Reading a nanobody interface, one mutant at a time

The target is a fluoroacetyl-CoA-specific thioesterase-like domain-containing protein from a Rhodobiaceae bacterium.

Target sequence, possibly one domain of the protein: MTSAPDTLIRDVTIDADRVVTFMGPDLRVYGTPFMLADAEMACRDLLLAHLGEGVDSVGVGVQLQHSGAAIEGDTVRVHTRLKSFDGRKADFQVEVFRGDALIGSVGHQRAAVPLDMLRKRVASLVPGKA

Starting nanobody: DVQLQESGGGSVQAGGSLTLSCTASGLKSGPNTMGWYRQAPGKERELIATISYGGTMMYKDSVQGRFIITRDNTGDNTKSTVTLQMNRLKPEDTAVYYCNTRDDITNTHTWGQGTRVTVSS

The two are predicted to dock like this:
């Protein structure tokens, strides 16, 4: 059993899969969808330290403000804080930094879910399944 | 079965360095994460640093910049060694440090026996 709240820090290198390409080669900046993905994965990984065997989580809410740019080859720091967790619902605050500059702020909510239940729910969505 | 062998630890004065090592064997194929937790007397066990099979690292904020986790996945994915380099140690780093592996799909954890680290002022 680990203590909460925790603050964890992850370095993320902005690779070619994390930049937008729709504005041409001179405007390949760290895309908002990829900042969200990085924040979500950091939150999930932090929460897994507080969950029991066979339990994972699903995202249920996101509030993101993308306030600064980063480019391919940059390393950004993802600061993830678990603000609260009652055994079912978790609330996070994430700040993303390029050096000392805040470039993003992400509020995120996740719900703990037993994996057996999630697998059954997903299986019921498959056409023709009993 | 996953087996963990821990080494390192001991006593050091504040400002000193120590290196912890942990070798996991019997790892299943698939994504897994290794790392270190610590437990000080009278406190709950806390996550310190993790590193995924692919090298993605996460650190508790109080050790970021001072502790460095690295991972060597020699061989066929069934054996990995993680190392925690602990620099600029403080008395508040005094704890028993536990190596951990996590199967990322099942959230199944395996714990080491614990390695004592004492930092004197």

The site spans a target strand (T7 to D11), a helix (around A42 to A49) and the loop that follows (L51 to G54). Numbering is sequential along each chain, not by an antibody scheme, and every replacement is in the nanobody. All structures and outcomes here are computed, with nothing measured.

In CDR3, R102 forms a salt bridge with target D45 and packs against L48. What does R102G do?

Prediction: The mutant ranks far worse than the start and has no reliable pose. Glycine offers neither charge nor a packing surface, which probably explains the loss.

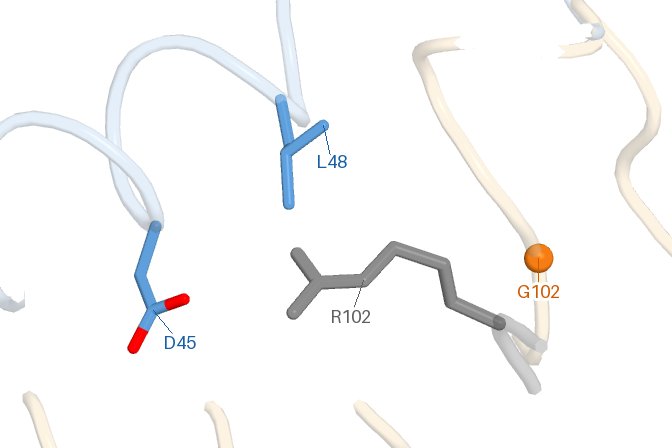
R102G beside target D45 and L48, with the old side chain gray, the new one orange and target residues blue. Throughout, dashed lines are the polar contacts of just the one model drawn; the text follows the consensus of the predictions, so the two can differ.

M58, in CDR2, rests on target L8 and A42. How does M58L fare?

Prediction: It underperforms badly in silico, with no dependable placement. Leucine is also hydrophobic, but its branched shape may not fit where flexible methionine does.

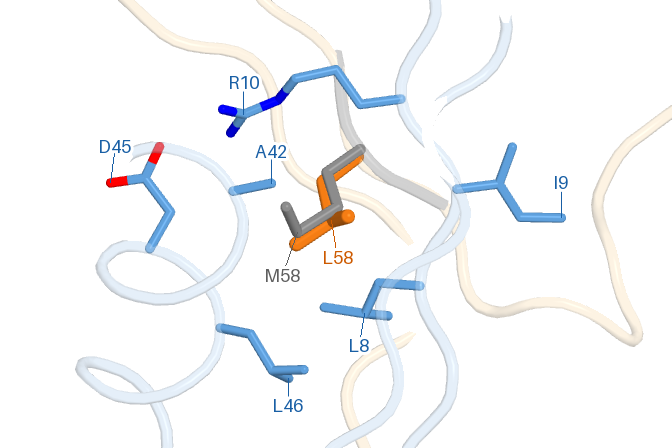
M58L with target L8, A42 and nearby residues.

T108, in CDR3, lies against target E53. What follows from T108K?

Prediction: The modelled interaction gets stronger, and this mutant becomes the running best. K108 still packs against E53. A positive charge plausibly suits that acidic neighbor, although no salt bridge appears.

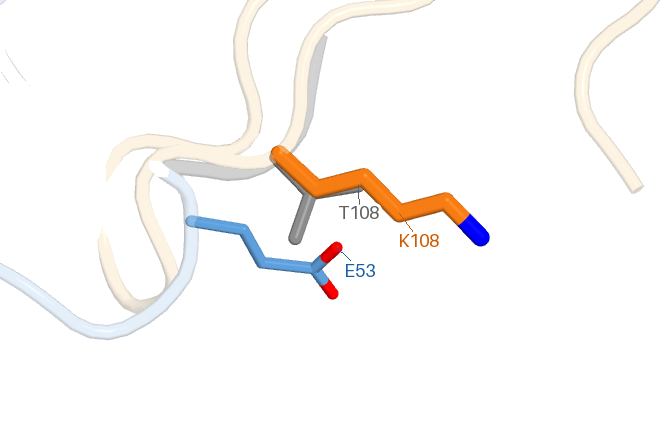
T108K next to target E53.

M57 in CDR2 grazes target I9, R10 and D11. N107 in CDR3 packs on target L48 and hydrogen-bonds to the backbone of L48, L51 and G52, while K108 touches E53. What about M57L+N107K+K108T?

Prediction: A large loss results, and the pose is uncertain. Lysine may be unable to reproduce the hydrogen bonds of the asparagine amide, but three simultaneous replacements leave the cause open.

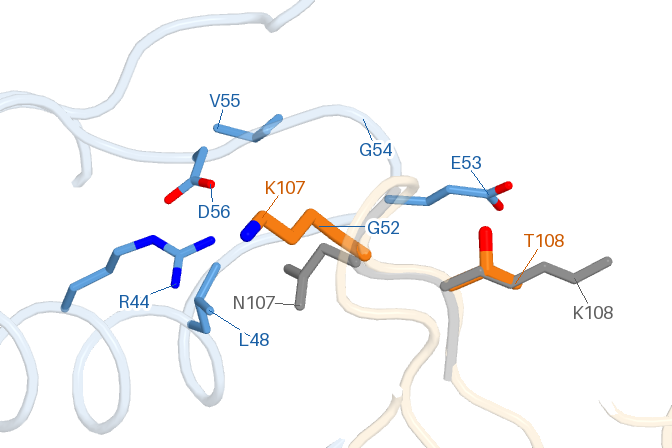
N107K and K108T near target L48, G52 and E53.

With R102 pairing with target D45 and leaning on L48, what is the effect of R102Y?

Prediction: It ranks far below the running best, without a credible pose. A ring could in principle pack on leucine, but it brings no positive charge for D45.

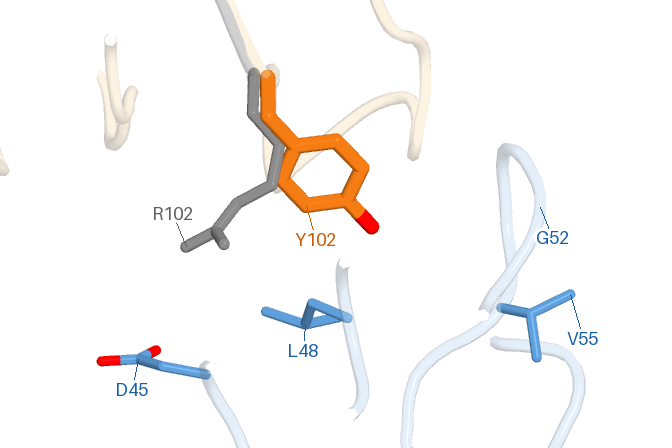
R102Y with target D45, L48, G52 and V55.

T56, in CDR2, packs against target R10. How does T56S compare?

Prediction: This mutant ranks better and is carried forward alongside K108. S56 now hydrogen-bonds to R10, perhaps because losing the methyl group lets the hydroxyl turn toward it.

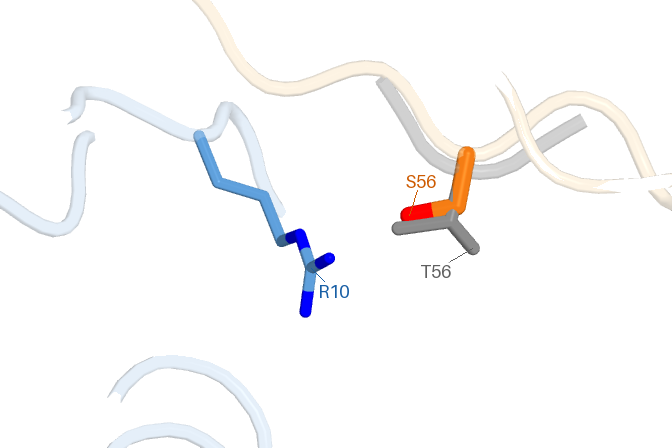
T56S beside target R10.

R102 still contacts target D45 and L48. What happens with R102W?

Prediction: The replacement is predicted to destabilize the complex greatly, and no trustworthy pose emerges. Extra hydrophobic bulk apparently cannot stand in for the salt bridge.

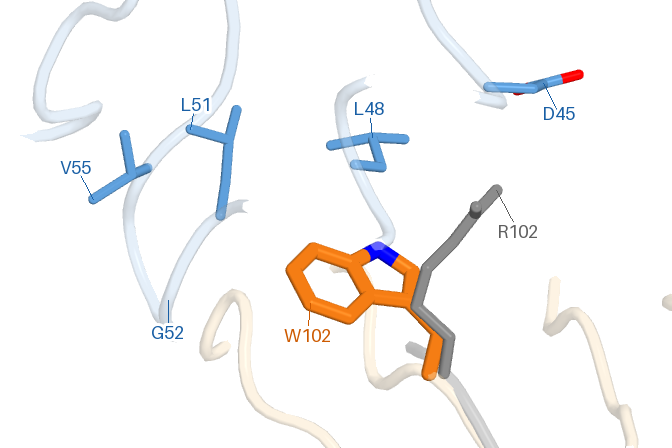
R102W among target D45, L48, L51, G52 and V55.

And what does R102K do to that same pairing with target D45 and packing on L48?

Prediction: It ranks worse. The nanobody adopts a different pose, in which K102 has no consistent target contact. Charge alone seems insufficient, so the reach and flat, hydrogen-bonding guanidinium group of arginine probably matter too.

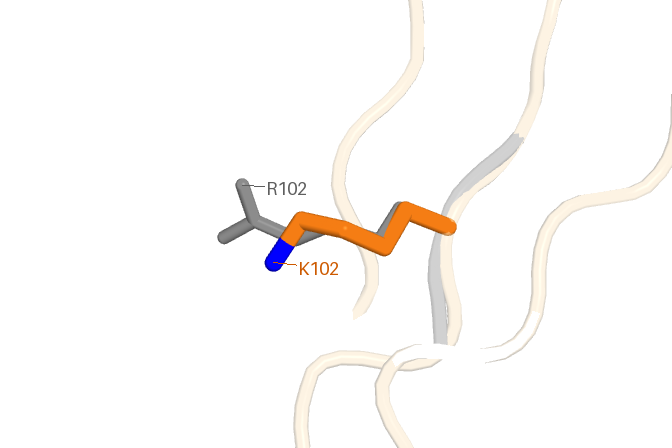
A close-up of R102K.

In the running best, M58 touches target R10 as well as L8 and A42. How does M58L fare in this setting?

Prediction: The modelled interaction again gets much weaker, and the pose is unreliable. The repeat supports the inference that side-chain shape matters here.

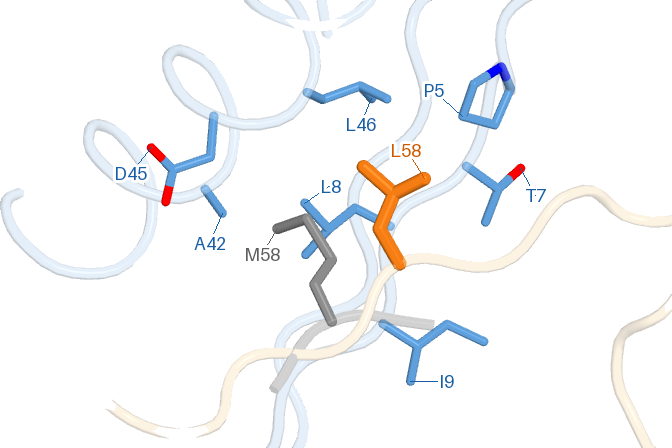
M58L with target L8, I9, A42 and their neighbors.

Y59, in CDR2, makes a backbone-to-backbone hydrogen bond with target I9. What comes of Y59E?

Prediction: The mutant ranks far worse. The backbone bond survives, while neighboring M58 trades target R10 for L46. These contacts do not readily explain so large a drop, though the ring may help support the local structure.

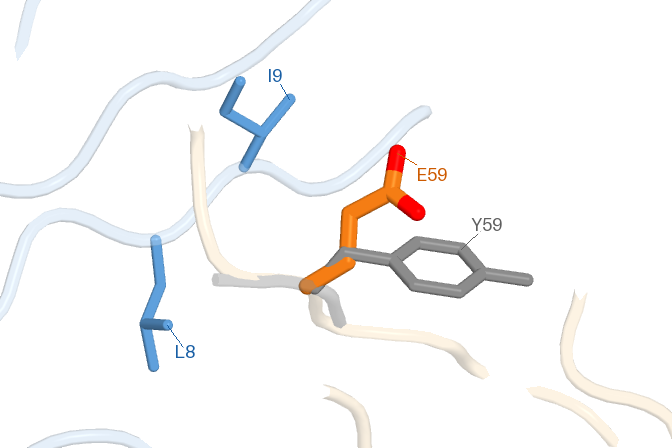
Y59E alongside target L8 and I9.

Y59 bonds backbone to backbone with target I9, as T106 in CDR3 does with target G54, and R102 contacts D45 and L48. What does Y59K+R102N+T106V give?

Prediction: It gives a large loss, with no convincing pose. Losing arginine is a likely contributor, given the single replacements at 102, but the shares cannot be separated.

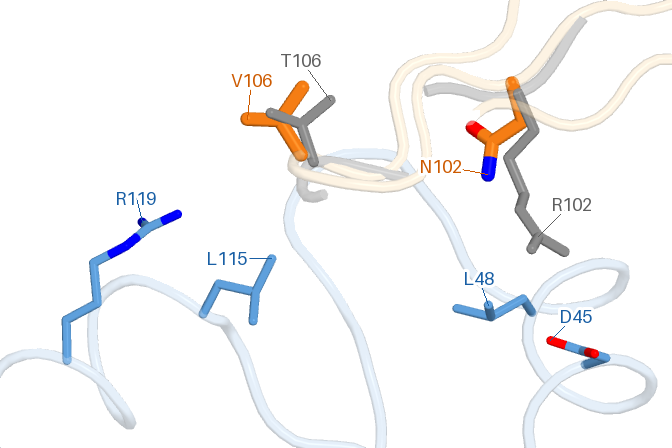
T106V and R102N with target D45, L48, L115 and R119.

M57 skims target I9 to D11, R102 holds D45 and L48, and N107 packs on L48 while bonding to the backbone of L51, G52 and V55. How does M57A+R102N+N107Q compare?

Prediction: It falls far behind in silico. A57 remains peripheral and N102 makes no lasting contact. Q107 packs on target L48 and L115 and hydrogen-bonds to G54 and D56, while nanobody I105 gains a backbone bond to target R119. The T106 bond to G54 and K108 packing on E53 disappear. The new CDR3 contacts apparently do not repay those lost, though no replacement is isolated.

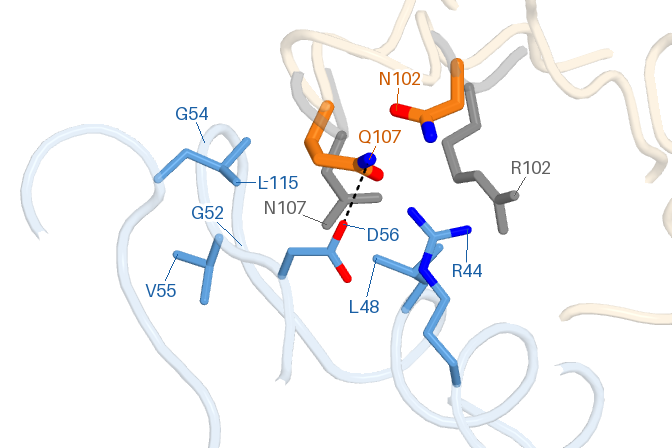
N107Q and R102N near target L48, G54, D56 and L115.

D104, in CDR3, only brushes target R44 in the running best. What does D104Y do?

Prediction: It is predicted to destabilize the complex severely, leaving the pose in doubt. So light a contact explains little, but aspartate may shape the loop or complement the charge of R44.

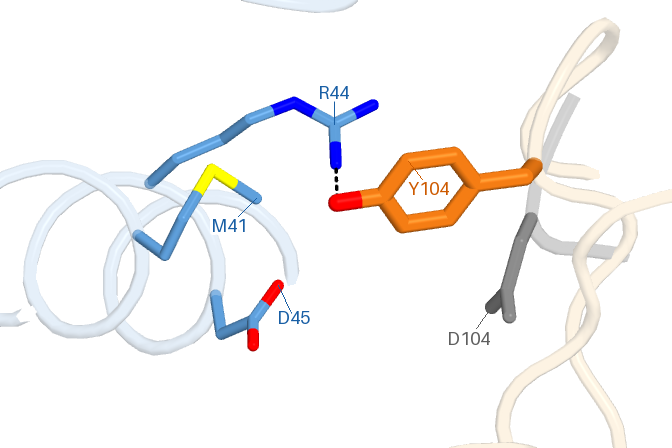
D104Y beside target M41, R44 and D45.

M57 lightly touches target I9 to D11, Y59 bonds to the I9 backbone, and I105 in CDR3 grazes target L115. What is the result of M57E+Y59F+I105Y?

Prediction: This is a gain, and all three replacements join the running best. Their own contacts are essentially unchanged. Elsewhere, the D104 backbone hydrogen-bonds to target R44, and R102 comes close to that same positive residue. A small CDR3 adjustment may help, but no single replacement can be credited.

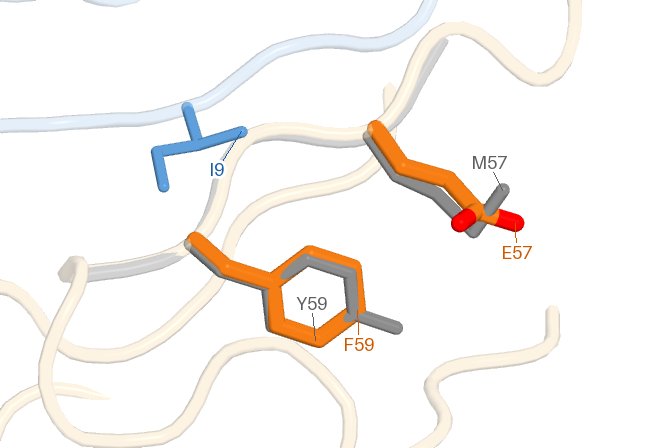
Y59F and M57E near target I9.

F59 and T106 make backbone bonds with target I9 and G54, respectively, while R102 pairs with D45, packs on L48 and sits near R44. What about F59Y+R102K+T106P?

Prediction: The mutant ranks far worse and lacks a reliable pose. R102K already underperforms alone, and proline, which has no backbone NH, may disrupt the bond to G54, but neither is isolated here.

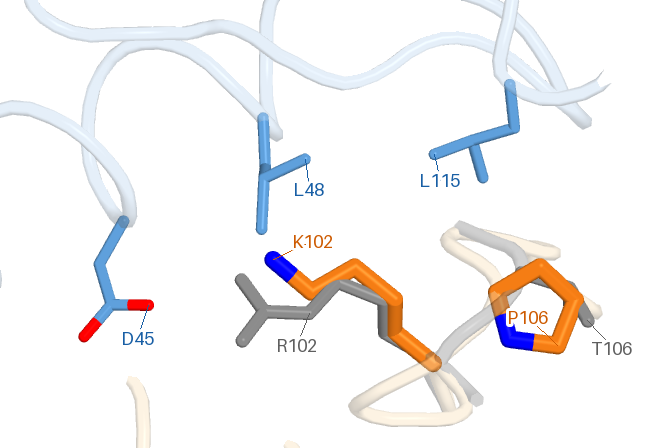
T106P and R102K with target D45, L48 and L115.

The overall best is T56S+M57E+Y59F+I105Y+T108K, which ranks far better than the start and has a confidently predicted interface.

Its sequence: DVQLQESGGGSVQAGGSLTLSCTASGLKSGPNTMGWYRQAPGKERELIATISYGGSEMFKDSVQGRFIITRDNTGDNTKSTVTLQMNRLKPEDTAVYYCNTRDDYTNKHTWGQGTRVTVSS

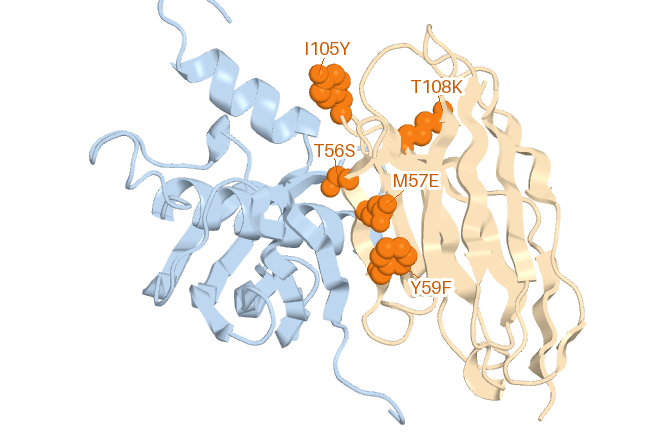
The final complex, with the target pale blue, the nanobody pale orange and side chains that differ from the start as orange spheres.

For this target, the predictions favor arginine at nanobody position 102, facing target D45 and L48, and methionine at 58, against L8 and A42. Along the target strand, they favor a small hydroxyl at 56 for R10 and probably an aromatic residue at 59, whose backbone pairs with I9. Framework L47, K60, D61 and Q64 also contact target D6 to I9, though they are untested.

Around the target helix and loop, the predictions favor aspartate at 104 near R44 and lysine at 108 near E53. N107 and T106 supply hydrogen bonds to the target backbone and look worth keeping, although they are only replaced in combinations. E57 and Y105 sit at the margin, with their individual value unknown. The replacements to avoid, on these predictions, are any of those tried at 102, even lysine, along with leucine at 58, glutamate at 59 and tyrosine at 104.